Designing a minibinder against a Pseudonocardia polyketide cyclase/dehydrase

The target is a polyketide cyclase/dehydrase from Pseudonocardia, or possibly one domain of it.

Target sequence: MVGVQRVMTVRTPAETVLRYLSDHGNSEIWDPTVRSSTRSDGGGPIVVGAAWRTVAVWGGRESELDHTLQELTAGRVVFVAENPAVSATEEIVVEPAEGGGSVVSFHARVRLKGLLKLAAPFLRREFERHGDELERILPPVLERLQGSAPAPPP

Its site is a largely hydrophobic helical stretch running from Leu115 to Glu126, bordered by strand residues Trp58 and Arg61 and by loops bearing Gly59, Gly60, Pro84, Ala85 and Gly114.

The binder is a helical protein of 72 residues, starting as: MSLLDELHHLVDFLKNKENLEEAARASAAGLKELGVTRADLEYHKDRTSDERQKRLYQAYIDAFRELEEAEQ

Predicted complex (target, then binder):
Amino acid sequence: MVGVQRVMTVRTPAETVLRYLSDHGNSEIWDPTVRSSTRSDGGGPIVVGAAWRTVAVWGGRESELDHTLQELTAGRVVFVAENPAVSATEEIVVEPAEGGGSVVSFHARVRLKGLLKLAAPFLRREFERHGDELERILPPVLERLQGSAPAPPP
Amino acid sequence: MSLLDELHHLVDFLKNKENLEEAARASAAGLKELGVTRADLEYHKDRTSDERQKRLYQAYIDAFRELEEAEQ
Repeated sequence: MVGVQRVMTVRTPAETVLRYLSDHGNSEIWDPTVRSSTRSDGGGPIVVGAAWRTVAVWGGRESELDHTLQELTAGRVVFVAENPAVSATEEIVVEPAEGGGSVVSFHARVRLKGLLKLAAPFLRREFERHGDELERILPPVLERLQGSAPAPPP
Repeated sequence: MSLLDELHHLVDFLKNKENLEEAARASAAGLKELGVTRADLEYHKDRTSDERQKRLYQAYIDAFRELEEAEQ
């Protein structure tokens, strides 16, 4: 099991942040490891059980994962991801902050399967690097959601 | 997923590490314990055109030889 956690503060209201992050298709914009994330369940509202086929890039290697929205509450979003080589959990907690903004906590964990478990020690540095990139990229994306600005493209 | 497919995924993941020989030595005993053979490594090495993959497979082969010699 390899994991990373980061906490970010943004000026965007919690409801807006949560709504944006609950659509995994938006991860194409804010997650540098995601090349594409497309609804695989026929579309429709974003509710528990919503699903995406994701093409992710790690260490220059593409892989496909099936992402499913496992939990959606007023302050929490959980995605689970699966393919033959890995299972992963992406937990996002969004809390209101003073002044109308939000505190966003992002926690990603990956369980490697089979022989790929031997790669876990080498994956930790990449996870930390990904967490650092996320702290740099995600806050500006979330802050562009403020006011009357349109949502970023899917 | 077959053991050979799993080995391919591991090598494809590790090929971009800075020190392939170190990665191979650190994980070779685990591969051997899980049932990977030197023949499996040679099979994939002979079938890839990716130079970093070839290098990593060779590093595993070399590490397997060291493990086998230590068992004598």

All structures here are modelled, and every statement about binding is a prediction from those models, not a measurement. Mutations are always in the binder, and each mutant is compared with the template, the best design up to that point.

1. Problem: Characterise the effect of F13K on binding to the target. Solution: Strongly unfavourable; predicted binding suffers badly. Phe13, in the binder's first helix, rests against target Leu116, Ala119 and Leu123, whereas the lysine mutant finds no reliable pose. A charged side chain is probably a poor substitute for a ring on this greasy surface. The template stands.

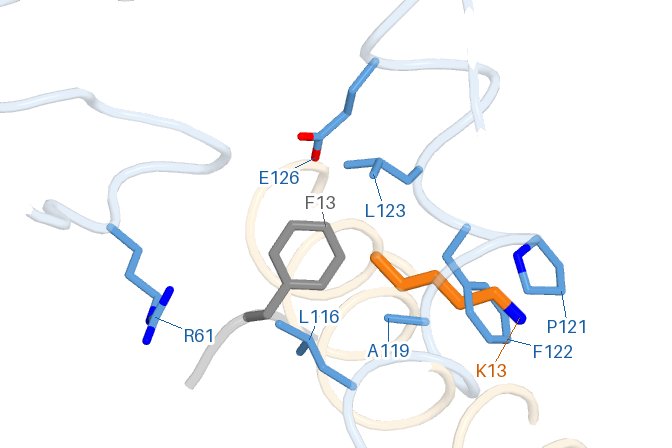
F13K overlaid on the template's pose near target Leu116, Ala119 and Leu123, with the old side chain gray, the new one orange and target residues blue. Dashes in these pictures mark polar contacts in a single prediction; the discussion ignores those that don't recur across predictions.

2. Problem: If the template acquires L7R, which direction would binding move? Solution: Sharply downward, most likely. Leu7, in the first helix, only grazes target Leu115, yet with arginine the complex cannot be modelled confidently. So small a contact does not explain the loss; the leucine may support the binder's own fold. Leu7 stays.

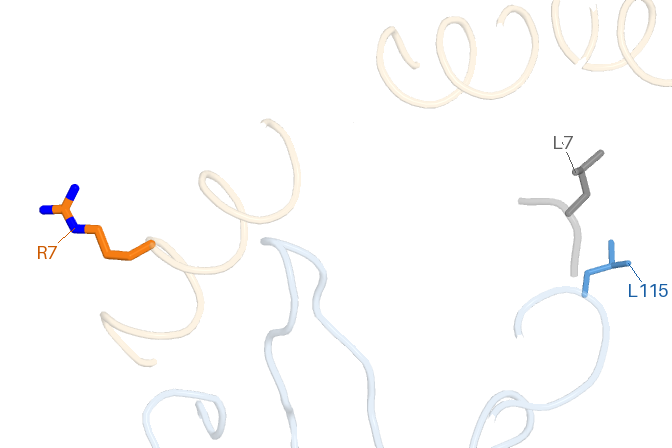
L7R overlaid on the template's pose, with target Leu115.

3. Problem: Would the K17Q mutant bind the target better or worse than the template? Solution: Better, by prediction. Lys17, in the loop after the first helix, lies against target Phe122 and forms a salt bridge with Glu126. Glutamine keeps the Phe122 contact and trades the bridge for a hydrogen bond to target Arg125. A neutral amide may suit a spot flanked by both charges. This mutant becomes the template.

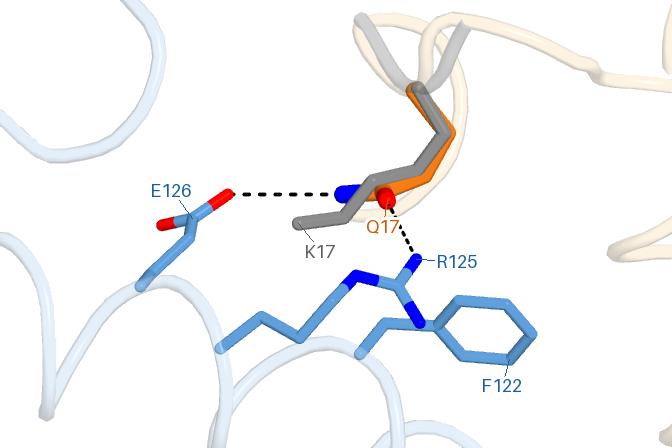
K17Q with target Phe122, Arg125 and Glu126.

4. Problem: Indicate whether A23R raises, lowers or preserves binding to the target. Solution: It is predicted to lower it greatly. Ala23, in the second helix, sits against target Phe122, and arginine leaves the binder without a dependable pose. The long side chain probably lacks room, and its charge may also be unwelcome near target Arg125. Ala23 stays.

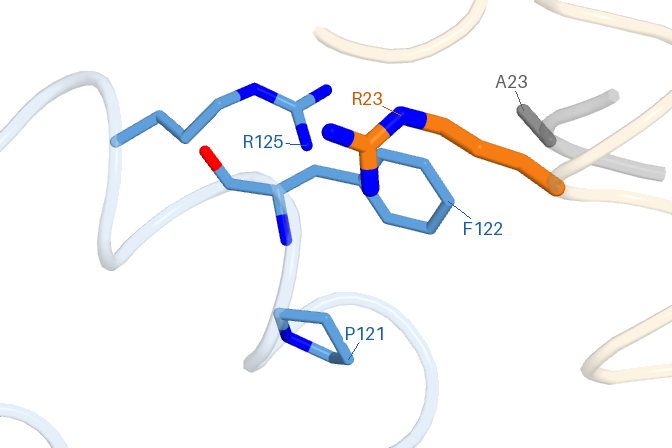
A23R overlaid on the template's pose, with target Pro121, Phe122 and Arg125.

5. Problem: Characterise the effect of E6Q on binding to the target. Solution: Neutral; predicted binding is essentially unaltered. In the first helix, Glu6 and Gln6 both touch target Leu115 and hydrogen-bond to its backbone. The negative charge therefore seems dispensable while that bond survives. The template keeps Glu6.

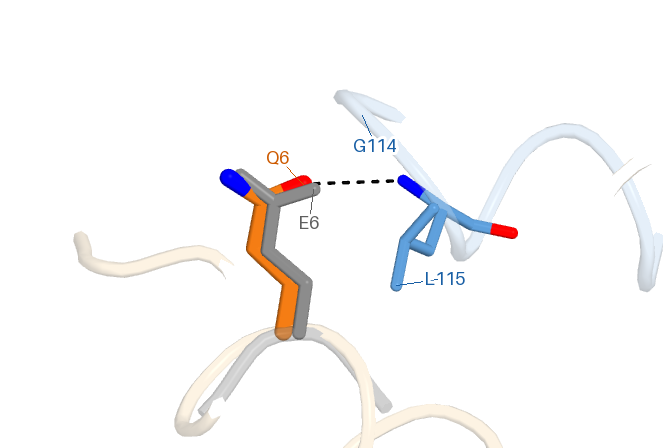
E6Q with target Gly114 and Leu115.

6. Problem: Suppose the template acquires A26V/L34A. Which way would binding move? Solution: Upward, most likely. Both positions are in the second helix. Ala26 only brushes target Phe122, while the larger valine packs against it; meanwhile, shortening Leu34 to alanine gives up most of its contact with target Leu115. Better coverage of the aromatic ring is a plausible cause, but neither mutation is tested alone. Both enter the template.

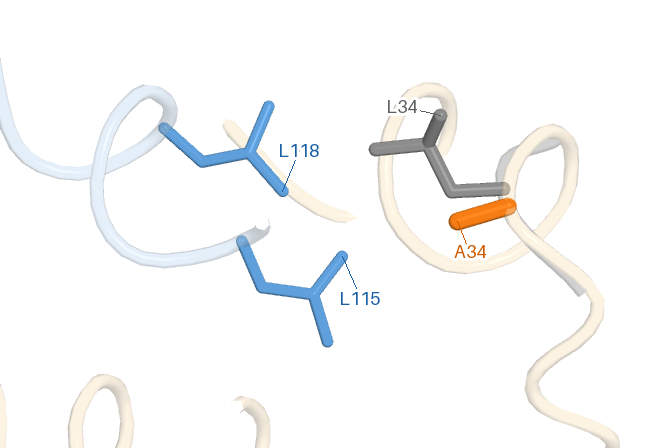
L34A with target Leu115 and Leu118.

7. Problem: Would the F64L mutant bind better or worse than the template? Solution: Neither; it is predicted to be about the same. Position 64, in the fourth helix, makes no lasting target contact as phenylalanine or leucine. Binder His9 gains a hydrogen bond to target Arg61, with no evident benefit. Phe64 stays.

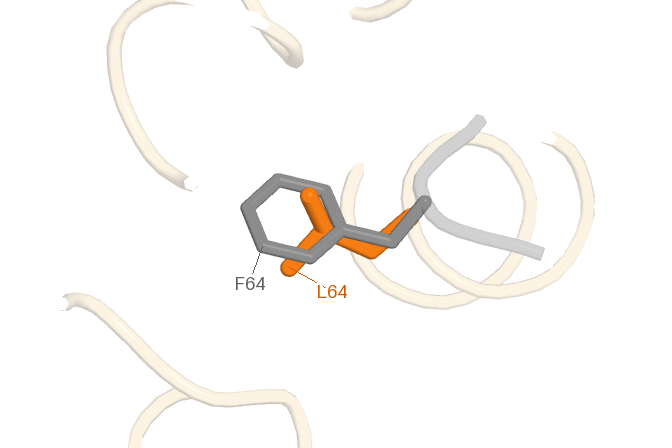
F64L, with no target residue close enough to draw.

8. Problem: Indicate whether N16G raises, lowers or preserves binding. Solution: It is expected to preserve it. Asn16, at the end of the first helix, hydrogen-bonds to the backbone of target Gly59, which glycine hardly reaches. That bond apparently adds little, perhaps because water is an equally good partner. The template keeps Asn16.

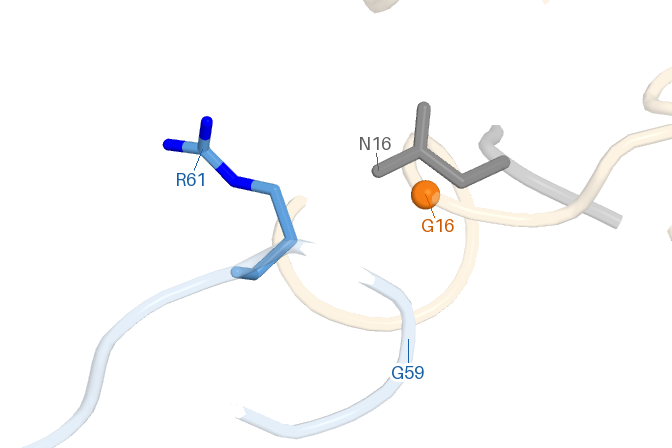
N16G with target Gly59 and Arg61.

9. Problem: Characterise the effect of F13Y on binding to the target. Solution: Favourable; predicted binding improves. In this template, Phe13 contacts target Leu116, Ala119, Leu123 and Glu126. Tyrosine keeps Ala119 and Leu123, gives up Leu116, reaches Trp58 and Gly59, and hydrogen-bonds to Glu126. A ring tipped with a hydroxyl seems well matched to a hydrophobic patch with an acidic rim. Tyr13 joins the template.

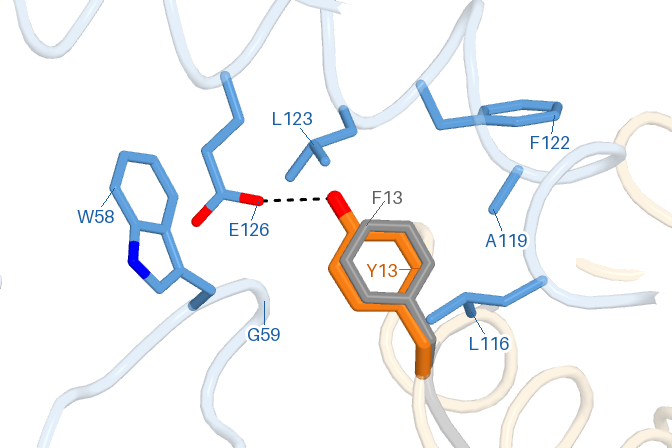
F13Y with target Trp58, Gly59, Leu116, Ala119, Leu123 and Glu126.

10. Problem: If the template acquires Y13V, which direction would binding move? Solution: Downward, most likely. Valine touches target Leu116 and Leu123 but loses Trp58, Gly59, Ala119 and the bond to Glu126. Elsewhere, binder His9 gains contact with target Arg61, and binder Leu10 loses target Leu115. Hydrophobicity alone appears insufficient at position 13 without the ring's reach. Tyr13 stays.

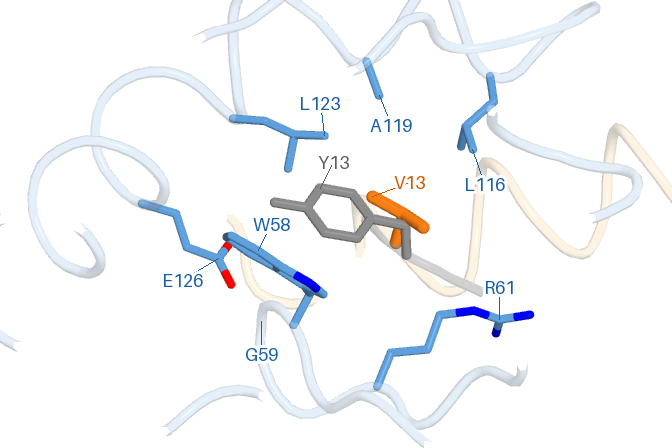
Y13V with target Trp58, Gly59, Leu116, Ala119, Leu123 and Glu126.

11. Problem: Would the D12Y mutant bind better or worse than the template? Solution: Worse, by prediction. Asp12, in the first helix, lies against target Arg61 and forms a salt bridge with it. Tyrosine keeps the contact but cannot pair with the charge, which probably accounts for the decline. Added packing of binder Asn16 against target Gly59 does not compensate. Asp12 stays.

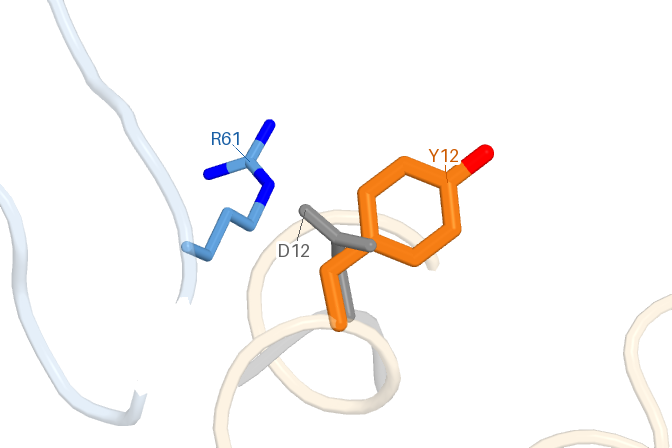
D12Y with target Arg61.

12. Problem: Indicate whether H9Y/Y13F raises, lowers or preserves binding. Solution: It is predicted to lower it. In the first helix, His9 touches target Ala85, whereas Tyr9 lies against target Arg61. Phe13 retains only Leu123 of the tyrosine's target partners, losing the Glu126 bond. Binder Met1 picks up target Ala85, and binder Leu10 loses target Leu115. Undoing the gain of mutant 9 probably contributes, though H9Y may too. Neither is kept.

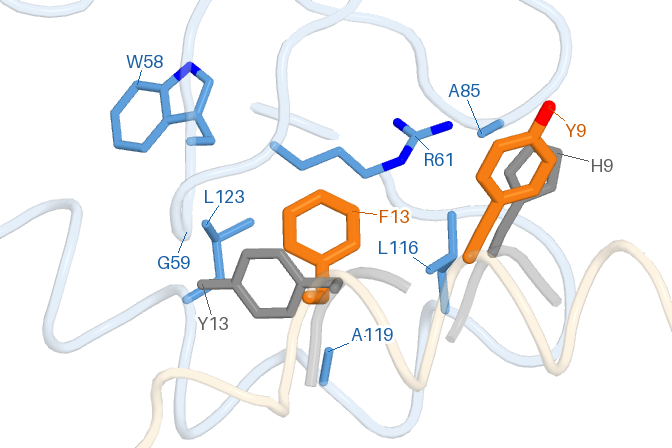
H9Y/Y13F with target Trp58, Gly59, Arg61, Ala85 and Leu123.

13. Problem: Characterise the effect of H9Y/K15L on binding to the target. Solution: Strongly unfavourable; predicted binding falls a long way. Tyr9 touches target Ala85, as His9 does. Lys15, also in the first helix, has no stable target contact, and leucine merely skims target Arg61. Binder Asp12 loses its packing against Arg61, while binder Tyr13 and Asn16 gain packing against target Leu116 and Gly59, respectively. These shifts hardly explain so large a drop, and neither mutation can be singled out. The template stands.

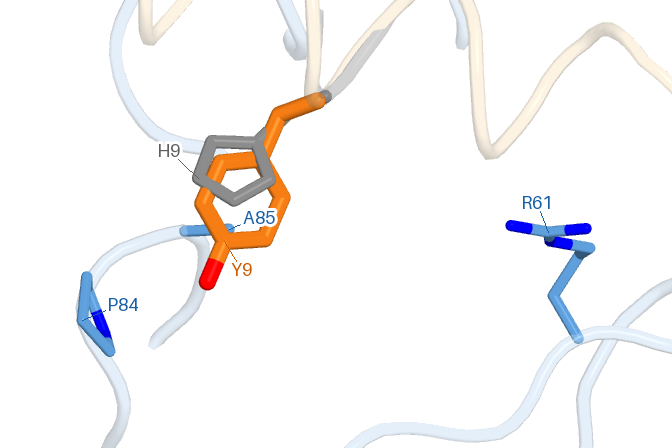
H9Y with target Arg61, Pro84 and Ala85.

14. Problem: Suppose the template acquires V36Q. Which way would binding move? Solution: Steeply downward, most likely. Val36, in the loop after the second helix, makes only marginal contact with target Leu115 in this template, yet the glutamine mutant has no trustworthy pose. The contacts leave this unexplained; a polar group may disturb the binder's own hydrophobic packing. Val36 stays.

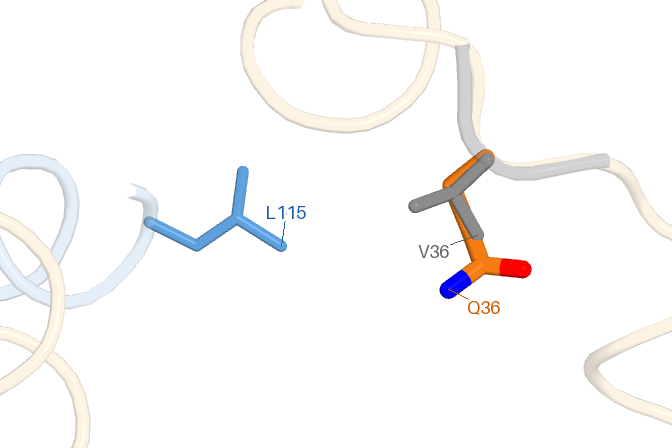
V36Q overlaid on the template's pose, with target Leu115.

15. Problem: Would the Q53R mutant bind better or worse than the template? Solution: Neither; the prediction is about the same. Position 53, in the fourth helix, has no persistent target contact with either side chain, so the added charge probably has little to act on. Binder Asn16 gains packing against target Gly59, to no clear effect. Gln53 stays.

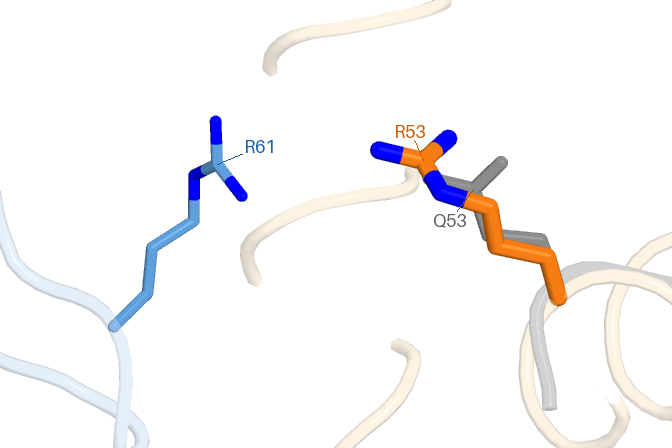
Q53R with target Arg61.

16. Problem: Indicate whether E6L raises, lowers or preserves binding. Solution: It is expected to lower it. Glu6 contacts target Gly114 and Leu115 and hydrogen-bonds to the Leu115 backbone. Leucine keeps both contacts and adds target Leu116, but loses the bond. Binder Leu10 also loses target Leu115, while binder Asn16 gains packing against target Gly59. Since glutamine keeps the bond and is tolerated, hydrogen bonding seems to matter more here than extra hydrophobic contact. Glu6 stays.

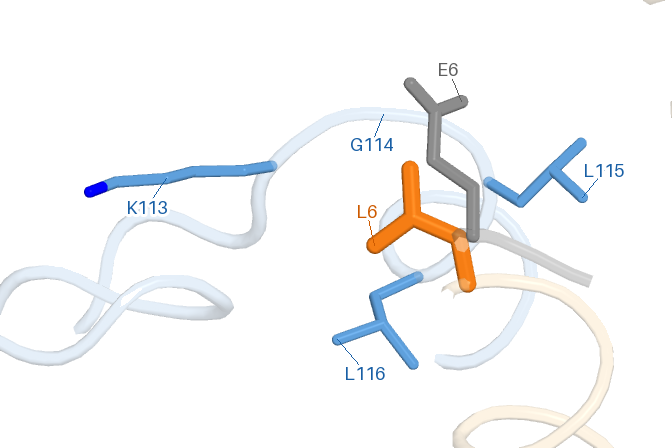
E6L with target Gly114, Leu115 and Leu116.

17. Problem: Characterise the effect of A23W on binding to the target. Solution: Strongly unfavourable; predicted binding suffers heavily. Ala23 sits against target Phe122, but tryptophan lands on target Pro121 instead. Binder Tyr13 gains target Leu116 while losing Gly59 and its bond to Glu126, and binder Leu10 loses target Leu115. Together with A23R, this suggests that bulk at position 23, charged or not, pushes the interface out of place. Ala23 stays.

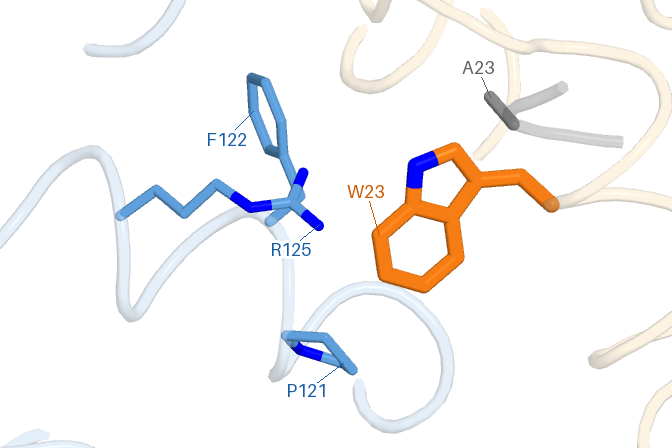
A23W with target Pro121, Phe122 and Arg125.

The best design overall is mutant 9, carrying F13Y/K17Q/A26V/L34A. It is predicted to bind far better than the starting design, and its interface is modelled with confidence.

Final sequence: MSLLDELHHLVDYLKNQENLEEAARVSAAGLKEAGVTRADLEYHKDRTSDERQKRLYQAYIDAFRELEEAEQ

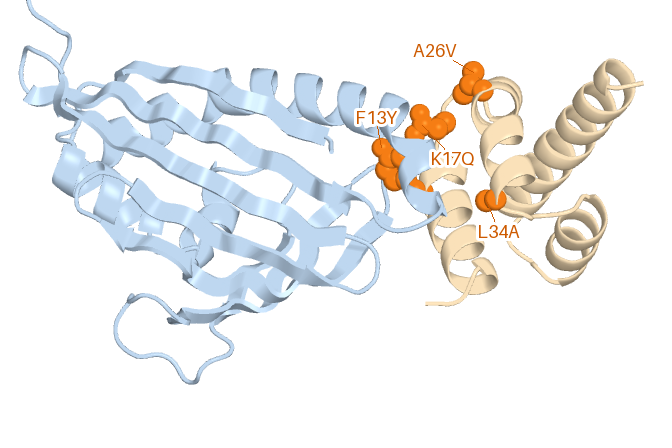
The final complex, with the target pale blue, the binder pale orange and side chains that differ from the start as orange spheres.

The predictions favour a binder that covers the target's hydrophobic helix closely. Binder Leu3, Leu10 and Leu31 cover target Leu115, with Leu10 extending to Leu116, Leu118 and Ala119. Binder Leu14, Gln17, Ala23 and Val26 surround target Phe122. Position 13 does best with tyrosine, whose ring spans target Trp58 to Leu123 while it hydrogen-bonds to Glu126. Glutamine is preferred to lysine at 17, although its bond to target Arg125 does not persist in the final model, and Val26 with Ala34 is favoured as a pair. At the edges, the models prefer aspartate at 12 for target Arg61, and glutamate or glutamine at 6 for the target Leu115 backbone.

They disfavour lysine or valine at 13, bulk at 23, and charged or polar replacements for binder Leu7 and Val36, however slight their target contacts. Both pairs containing Tyr9 also fare poorly, while the substitutions tried at 16, 53 and 64 make little predicted difference.